# Fitting a nanobody to a DUF1871 protein

A tryptophan in a loop near the start of the chain is the landmark of this site on the target, a DUF1871 domain-containing protein from Priestia. Beside it lies a helical surface rich in aromatic and aliphatic side chains. All structures and outcomes here are computed predictions, with nothing measured.

Target sequence: MKGQQWSTRFNDVKETIQSIIYTWNPLSLHASEEYEYEATWILPMVYKVENVESLAIEITDILNQSFNSTLIKEECIGIAQQIWEQIRE

Starting nanobody: QWQLVESGGGLVQAGGSLRLSCTASGFTISNRLMGWYRQTAGNEREWVAFIFRLDVTFYADSVKGRFTISRDNAKNTVYLQMNSLKPEDTAVYYCAAKDITRDGDVDYWGQGTPVTVSS

Co-folded model of the target and the binder:
């Protein structure tokens, strides 16, 4: 990570999202850091969407755009629920 | 050339309010993590408040409920509304921007604006 760490709260939330996605590892990447950029983009959506299904849609769109992949919402529901439970609840 | 310019600092009595402003030039603030740090003599800078995309905000525990960060993207300006000020809030306040990229983050800093809260 370049630069100074800004906030333990911001980084904790980002790393939680990153870890949940990497545990599932839908793109078969070799390190959790390879999802860090996407976790940063998902982070504001966790606070702004109304429910887990909407979060799953946003995660699906972000991952597909970043990796040129073909995930569907149903594949992302499980991790969306985990993220929701750890950050939103 | 990028630049962050803080304003609005000064001397205020405990219990009072100040509003800090930070105007960016050379880049837009809308998709960056923007925020405020503060620093007292002999200490490292401490995080105060951040604002990110969709106006998602984060606050240090010491200022939560008293300070509000906001922004006006049309003016390329971030604000820190500081209410119920305490002598402990006395510091130089720095505006900061973080440009988040796939290759890592780049941090930008303003020059700082001093705030003194008297008893």

Numbering runs sequentially along each chain, and residues are the nanobody's unless marked as the target's. Initially, framework residues and all three binding loops surround target Trp6. CDR2 also covers the helical surface around target Phe10 and Pro44, while CDR3 reaches target Tyr37 and Glu38. Each trial alters the reference, meaning the best design so far, and its swaps are kept only if it ranks higher.

## CDR2 and the charged rim

What happens with tryptophan in place of Asp55, histidine in place of Arg102 and glutamine in place of Asp103? Asp55 grazes target Lys48, Arg102 lies against target Tyr37 and forms a salt bridge with target Glu38, and Asp103 has no regular partner. The design ranks far lower. No reliable pose emerges, so the damage cannot be traced to one swap.

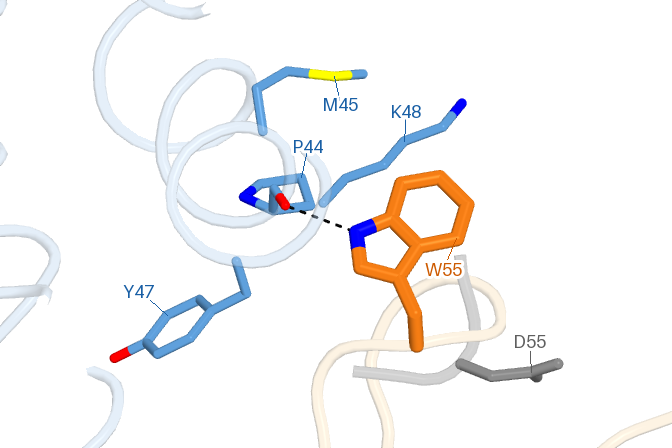
Tryptophan in place of Asp55 near target Tyr47 and Lys48, with the old side chain gray, the new one orange and target residues blue. Only one of the repeated predictions is pictured each time, with dashes for its possible hydrogen bonds; the text counts only contacts that most of the models share.

How does leucine fare in place of Arg53, which rests on target Trp41 and Pro44? It comes out behind in the prediction. Leucine is a chemically plausible partner for these rings, but the pose is uncertain, leaving no contacts to explain the loss.

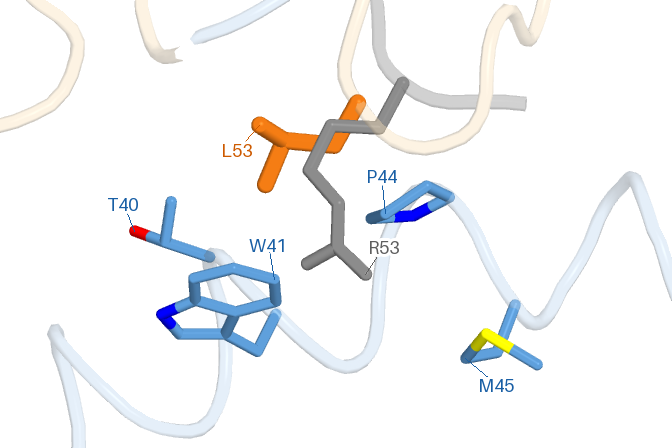
Leucine in place of Arg53, beside target Trp41 and Pro44.

What about valine in place of Phe50, which touches target Trp6 and Ser7, with leucine in place of the salt-bridging Arg102? The ranking hardly moves. The pose shifts, Val50 keeps only target Trp6, and Leu102 finds no steady partner, suggesting that the salt bridge is dispensable in this combination.

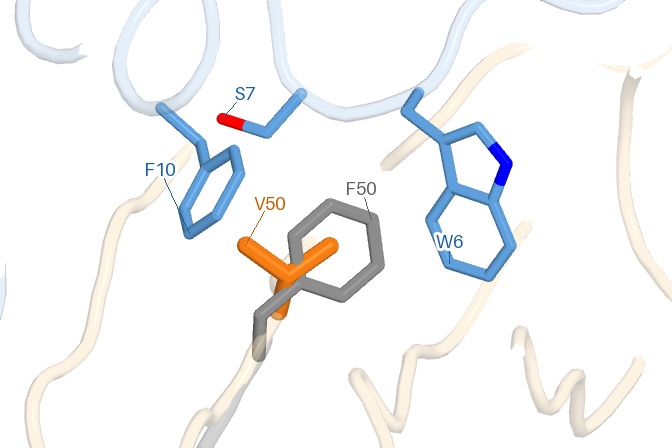
Valine in place of Phe50, near target Trp6, Ser7 and Phe10.

What follows from leucine in place of Arg53, phenylalanine in place of Leu54 and arginine in place of Asp99? Arg53 meets target Trp41 and Pro44, while Asp99 makes no steady contact. Leu54 lies on target Pro44, Met45 and Lys48, with a backbone hydrogen bond to that lysine.

The modelled interaction gets stronger, and all three swaps enter the reference. Leu53 and Phe54 keep the same packing partners, though the hydrogen bond goes, and Phe52 and Ile100 now reach target Trp41. Fuller nonpolar cover of this helix may be the reason. Since Leu53 alone ranks lower, the gain seems to need at least one of its companions.

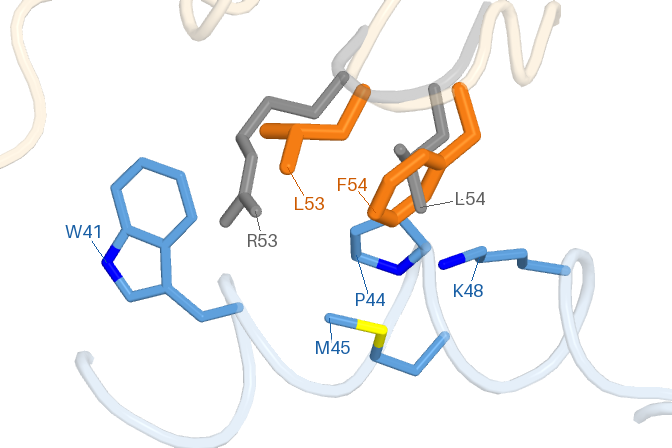
Leucine in place of Arg53 and phenylalanine in place of Leu54, along target Trp41, Pro44, Met45 and Lys48.

## CDR1 and the loops over the helices

Does isoleucine in place of Arg32, a CDR1 residue with no lasting target contact, make a difference? The design ranks higher and becomes the reference. Ile32 has no steady partner either, and contacts from Leu33 to target Trp6 and from the nanobody's Tyr37 to target Gln5 drop out. The contacts do not explain this gain.

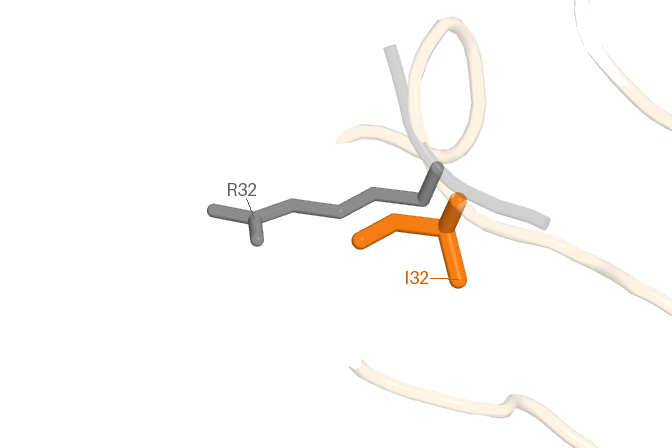
Isoleucine in place of Arg32, with no target residue near enough to draw.

What comes of lysine in place of Phe52 and tyrosine in place of both Phe58 and Ile100? Phe52 sits among target Phe10, Thr40, Trp41 and Pro44. Phe58 meets target Arg9, Phe10, Val13, Leu43 and Tyr47, and Ile100 meets target Tyr37, Thr40 and Trp41.

The prediction is about level, so the reference stays. The pose, however, is different: Lys52 pairs with target Glu38, Tyr58 moves to target Glu33 and Glu34, and Tyr100 to target Leu27 and Ser69. A similar rank therefore does not show that the original site accepts these side chains.

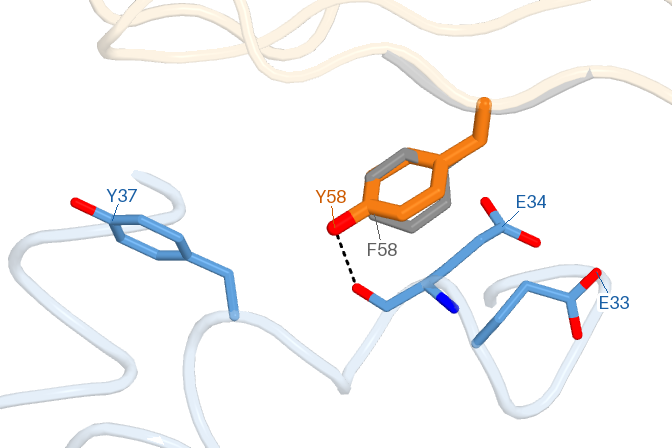
Tyrosine in place of Phe58 near target Glu33, Glu34 and Tyr37, with the old binder laid onto the new pose.

How does the design respond to serine in place of Ile29, arginine in place of Leu53 and tyrosine in place of Phe54? Ile29 has no regular partner, while the other two span target Trp41, Pro44, Met45 and Lys48. The modelled interaction gets weaker. Arg53 keeps leucine's partners, but Tyr54 loses target Pro44. That loss may contribute, although no swap is isolated.

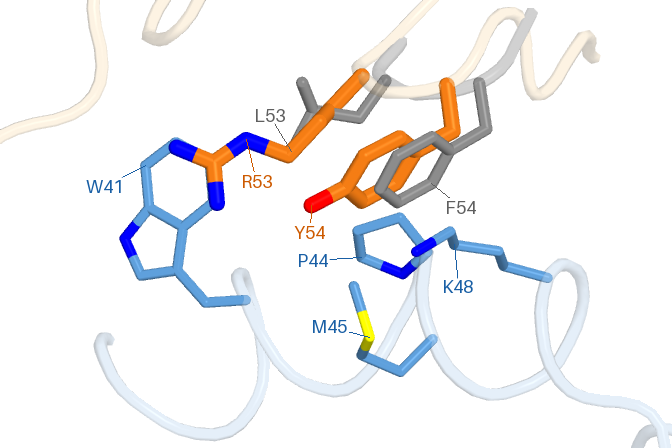
Arginine in place of Leu53 and tyrosine in place of Phe54, by target Trp41, Pro44, Met45 and Lys48.

What is the effect of lysine in place of Leu33, tyrosine in place of Phe58 and valine in place of Ile100? Leu33 and Phe58 both touch target Phe10, and Ile100 lies by target Thr40 and Trp41. This design falls far behind in the prediction and has no dependable pose. Burying a charge or a hydroxyl in nonpolar surroundings could be costly.

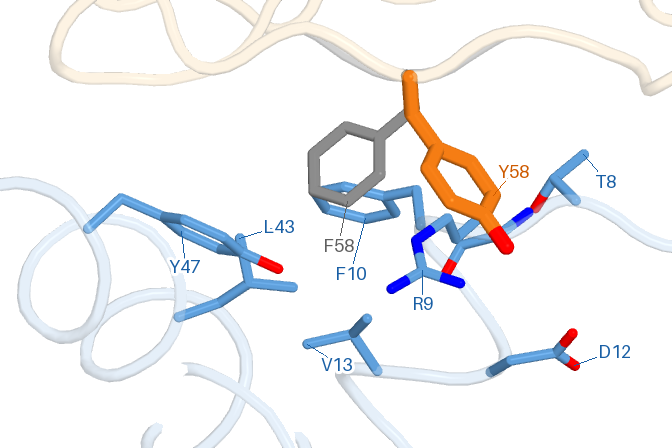
Tyrosine in place of Phe58 near target Phe10, Val13, Leu43 and Tyr47, with the variant laid onto the earlier pose.

And serine in place of Asp103, which has no steady hold on the target? The rank is essentially unchanged. Ser103 makes no lasting contact either, as suits a position outside the interface.

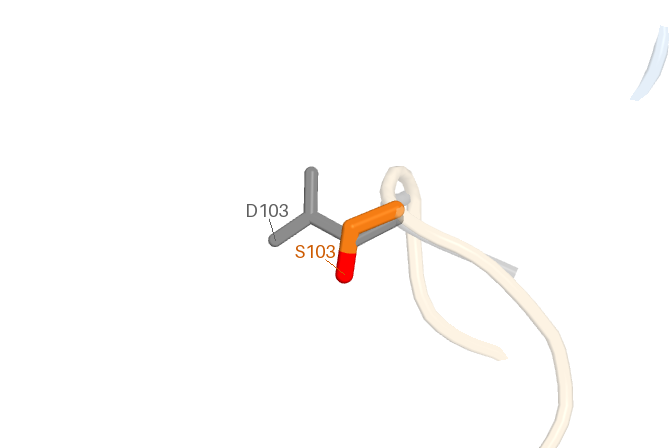
Serine in place of Asp103, with no target residue close enough to show.

## Between the tryptophan loop and the helices

What do isoleucine in place of Ser30 and leucine in place of Phe50 do? Ser30 has no consistent partner, and Phe50 now touches only target Phe10. The pair comes out ahead in the prediction and is carried forward. Leu50 meets both target Ser7 and Phe10, while Ile30 stays out of contact. Leucine may fit this junction better, but the two swaps are not tested separately.

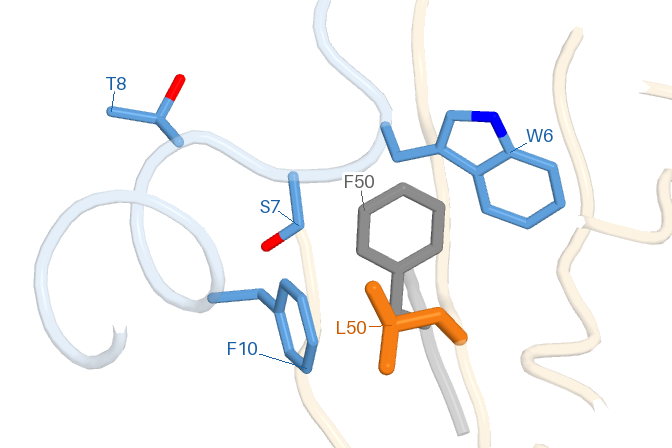
Leucine in place of Phe50, near target Trp6, Ser7 and Phe10.

What changes with tyrosine in place of Ala96, which lies against target Trp6? The design ranks about the same. Tyr96 makes no steady contact, while Trp47 gains target Arg9 and Leu50 gains target Thr8. Those additions may offset the loss.

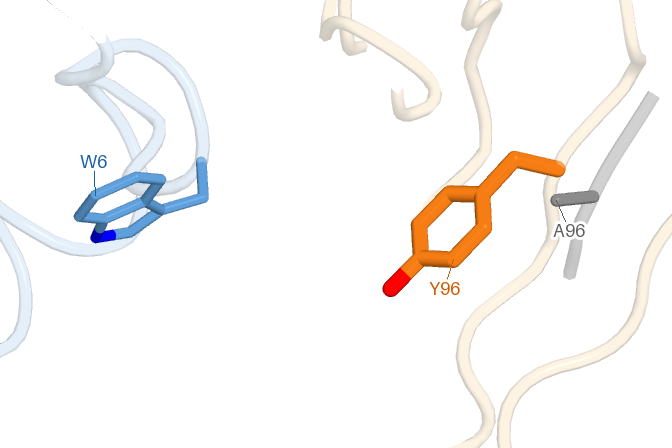
Tyrosine in place of Ala96, shown with target Trp6.

How do leucine in place of Phe52 and threonine in place of Leu53 compare? Both old residues cover target Trp41 and Pro44, and Phe52 also reaches target Phe10 and Thr40. The modelled interaction gets much weaker. Leu52 retains only target Phe10 and Pro44, Thr53 merely brushes its partners, and Phe54 and Ile100 lose packing too. The smaller side chains probably leave this helix poorly covered.

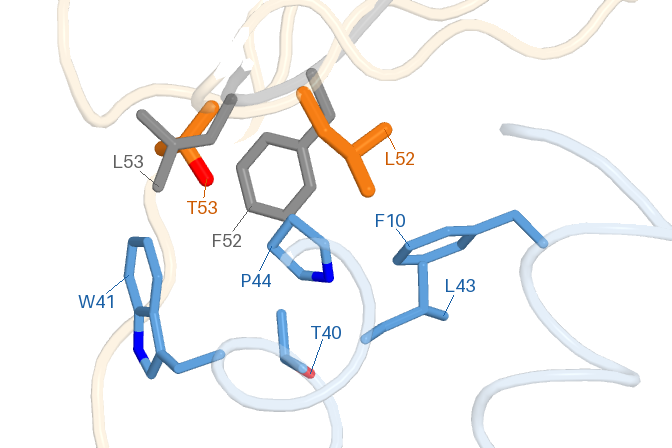
Leucine in place of Phe52 and threonine in place of Leu53, facing target Phe10, Thr40, Trp41 and Pro44.

Where do tryptophan in place of Phe52, valine in place of Phe58 and isoleucine in place of Thr101 lead? Both phenylalanines press on the surface around target Phe10, and Thr101 skims target Tyr37. The result ranks far lower. The nanobody lands elsewhere, with Trp52 on target Trp24, Gly78 and Ile79, and Val58 on target Glu74 and Ile77. Enlarging one ring while removing the other may spoil the original fit.

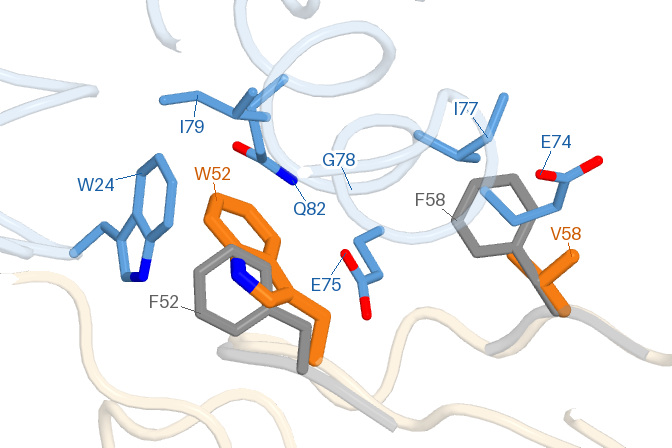
Tryptophan in place of Phe52 and valine in place of Phe58 near target Trp24, Glu74 and Ile77, with the old binder laid onto the new pose.

What of glycine in place of Leu53, the neighbor of target Trp41 and Pro44? The prediction puts it far behind. Gly53 only grazes target Pro44, and Phe54 loses that proline too. This lone swap suggests that a substantial side chain at 53 both covers the helix and supports the adjacent ring.

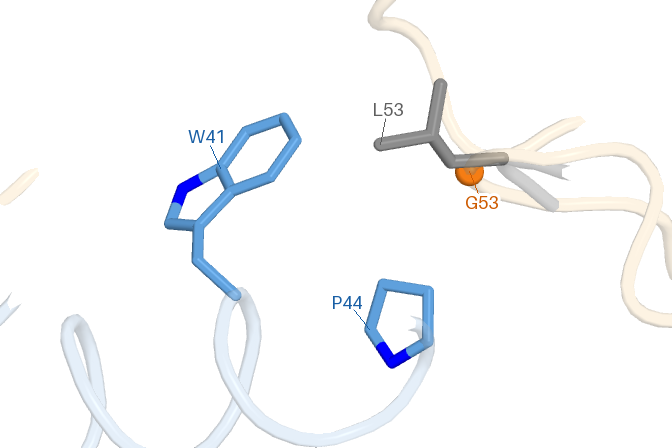
Glycine in place of Leu53, opposite target Trp41 and Pro44.

## CDR3 at the tryptophan, and the tip of CDR2

How does glutamate behave in place of Asp107, which touches and hydrogen-bonds to target Trp6? The modelled interaction holds about steady. Glu107 preserves both contacts, so there appears to be room for the longer acid.

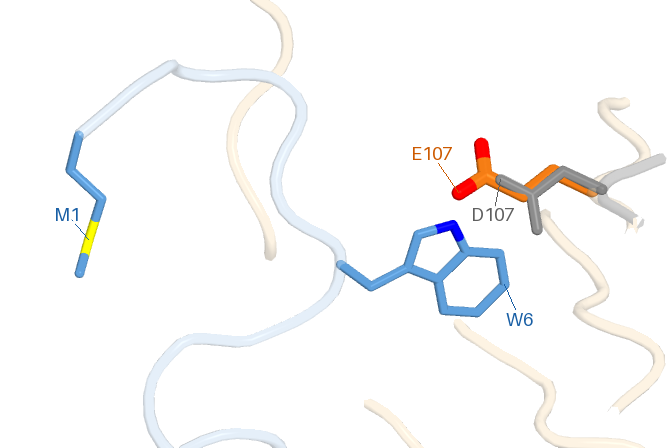
Glutamate in place of Asp107, near target Met1 and Trp6.

What results from serine in place of Ile30, phenylalanine in place of Leu50 and glycine in place of Lys98? Ile30 has no steady partner, Leu50 meets target Ser7 and Phe10, and Lys98 lies against target Trp6. The design ranks far lower, with no trustworthy pose. The first two swaps simply restore an earlier reference that has a defined pose, which casts suspicion on Gly98. It may remove packing against the tryptophan or loosen CDR3.

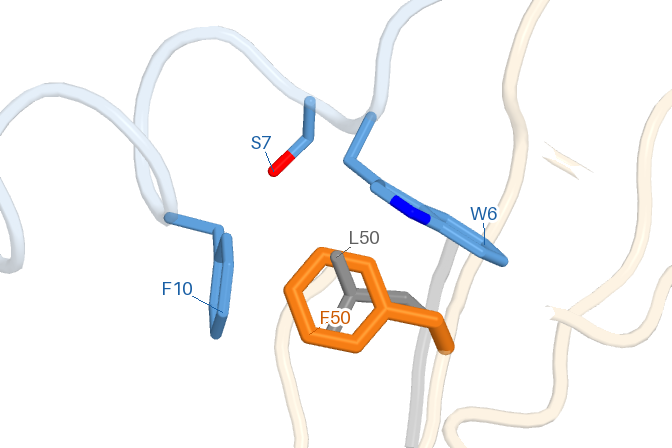
Phenylalanine in place of Leu50, beside target Trp6, Ser7 and Phe10.

How about tyrosine in place of Leu50, valine in place of Leu53 and threonine in place of Phe54? The old residues stretch from target Ser7 and Phe10 to target Trp41, Pro44, Met45 and Lys48. The combination comes out far behind in the prediction, and its placement is uncertain. Crowding at 50 or reduced cover at 53 and 54 could be responsible.

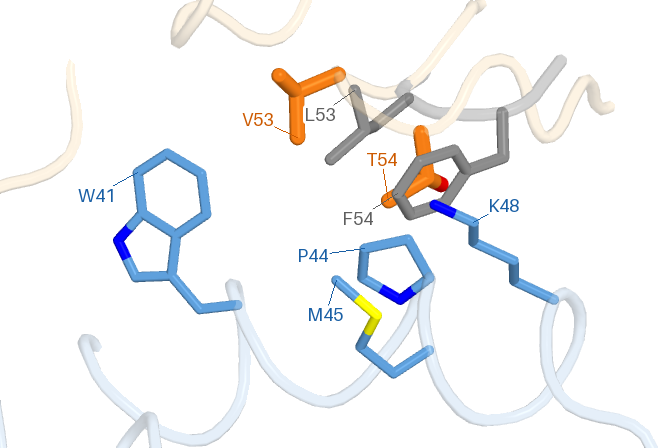
Valine in place of Leu53 and threonine in place of Phe54, near target Trp41, Pro44, Met45 and Lys48.

What happens with glycine in place of Asp107, the hydrogen-bond partner of target Trp6? The ranking stays much the same. Gly107 scarcely reaches the tryptophan, so that bond seems to add little overall.

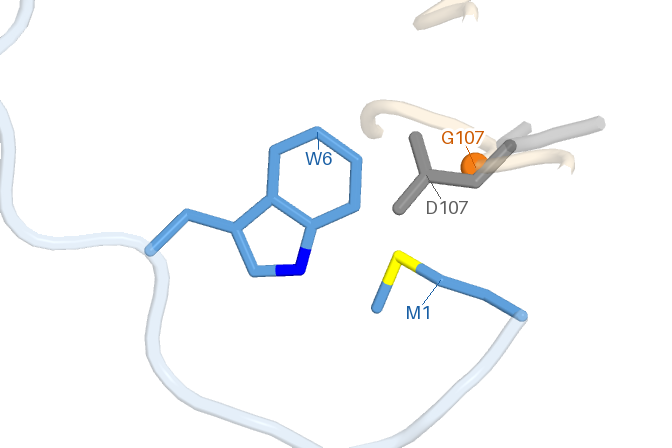
Glycine in place of Asp107, with target Met1 and Trp6.

What do phenylalanine in place of Met34 and tryptophan in place of Phe54 bring? Met34 brushes target Trp6, and Phe54 covers target Pro44, Met45 and Lys48. The modelled interaction weakens. Both new residues keep the old partners, so the contacts offer no explanation.

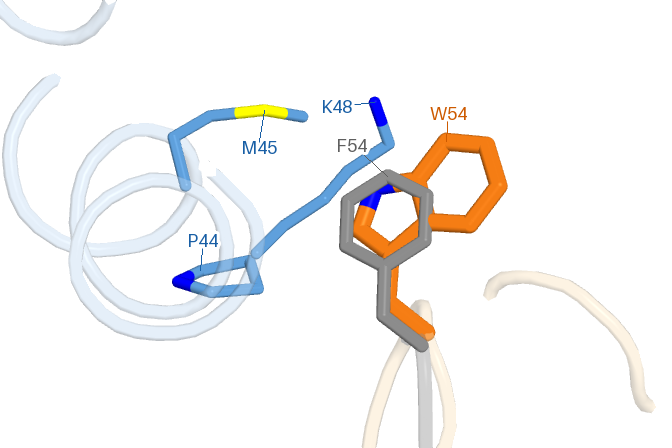
Tryptophan in place of Phe54, against target Pro44, Met45 and Lys48.

## The whole interface

The best design carries Ile30, Ile32, Leu50, Leu53, Phe54 and Arg99. It ranks far higher than the starting nanobody, and its interface is confidently predicted.

Final sequence: QWQLVESGGGLVQAGGSLRLSCTASGFTIINILMGWYRQTAGNEREWVALIFLFDVTFYADSVKGRFTISRDNAKNTVYLQMNSLKPEDTAVYYCAAKRITRDGDVDYWGQGTPVTVSS

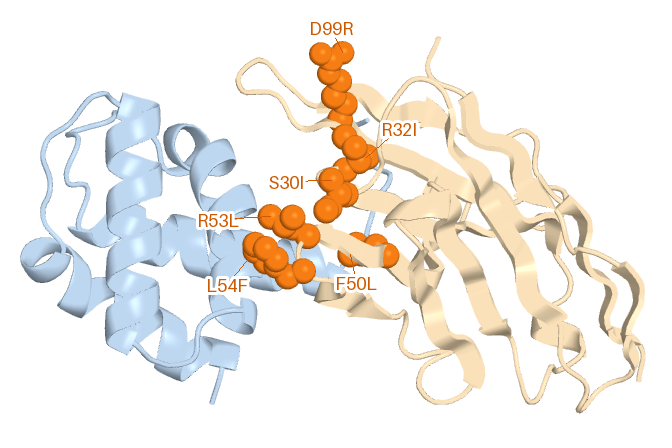
The final complex, with the target pale blue, the binder pale orange and side chains that differ from the start as orange spheres.

The predictions favor broad nonpolar cover of the target's helices. That means phenylalanines at 52 and 58 around target Phe10, and leucine at 53 together with phenylalanine at 54 across target Trp41, Pro44 and Met45. Leu33, Leu50 and Ile100 extend this cover. Ile32 is favored too, for reasons the contacts do not reveal.

Around target Trp6, the favored design keeps the nanobody's Tyr37, Trp47 and the long side chain of Lys98, whereas positions 96 and 107 tolerate very different sizes. The clearest thing to avoid is stripping away the side chain at 53. Combinations that shrink the CDR2 contact residues, replace Phe54, put lysine at 33 or put glycine at 98 also rank lower, though each swap's share is less certain.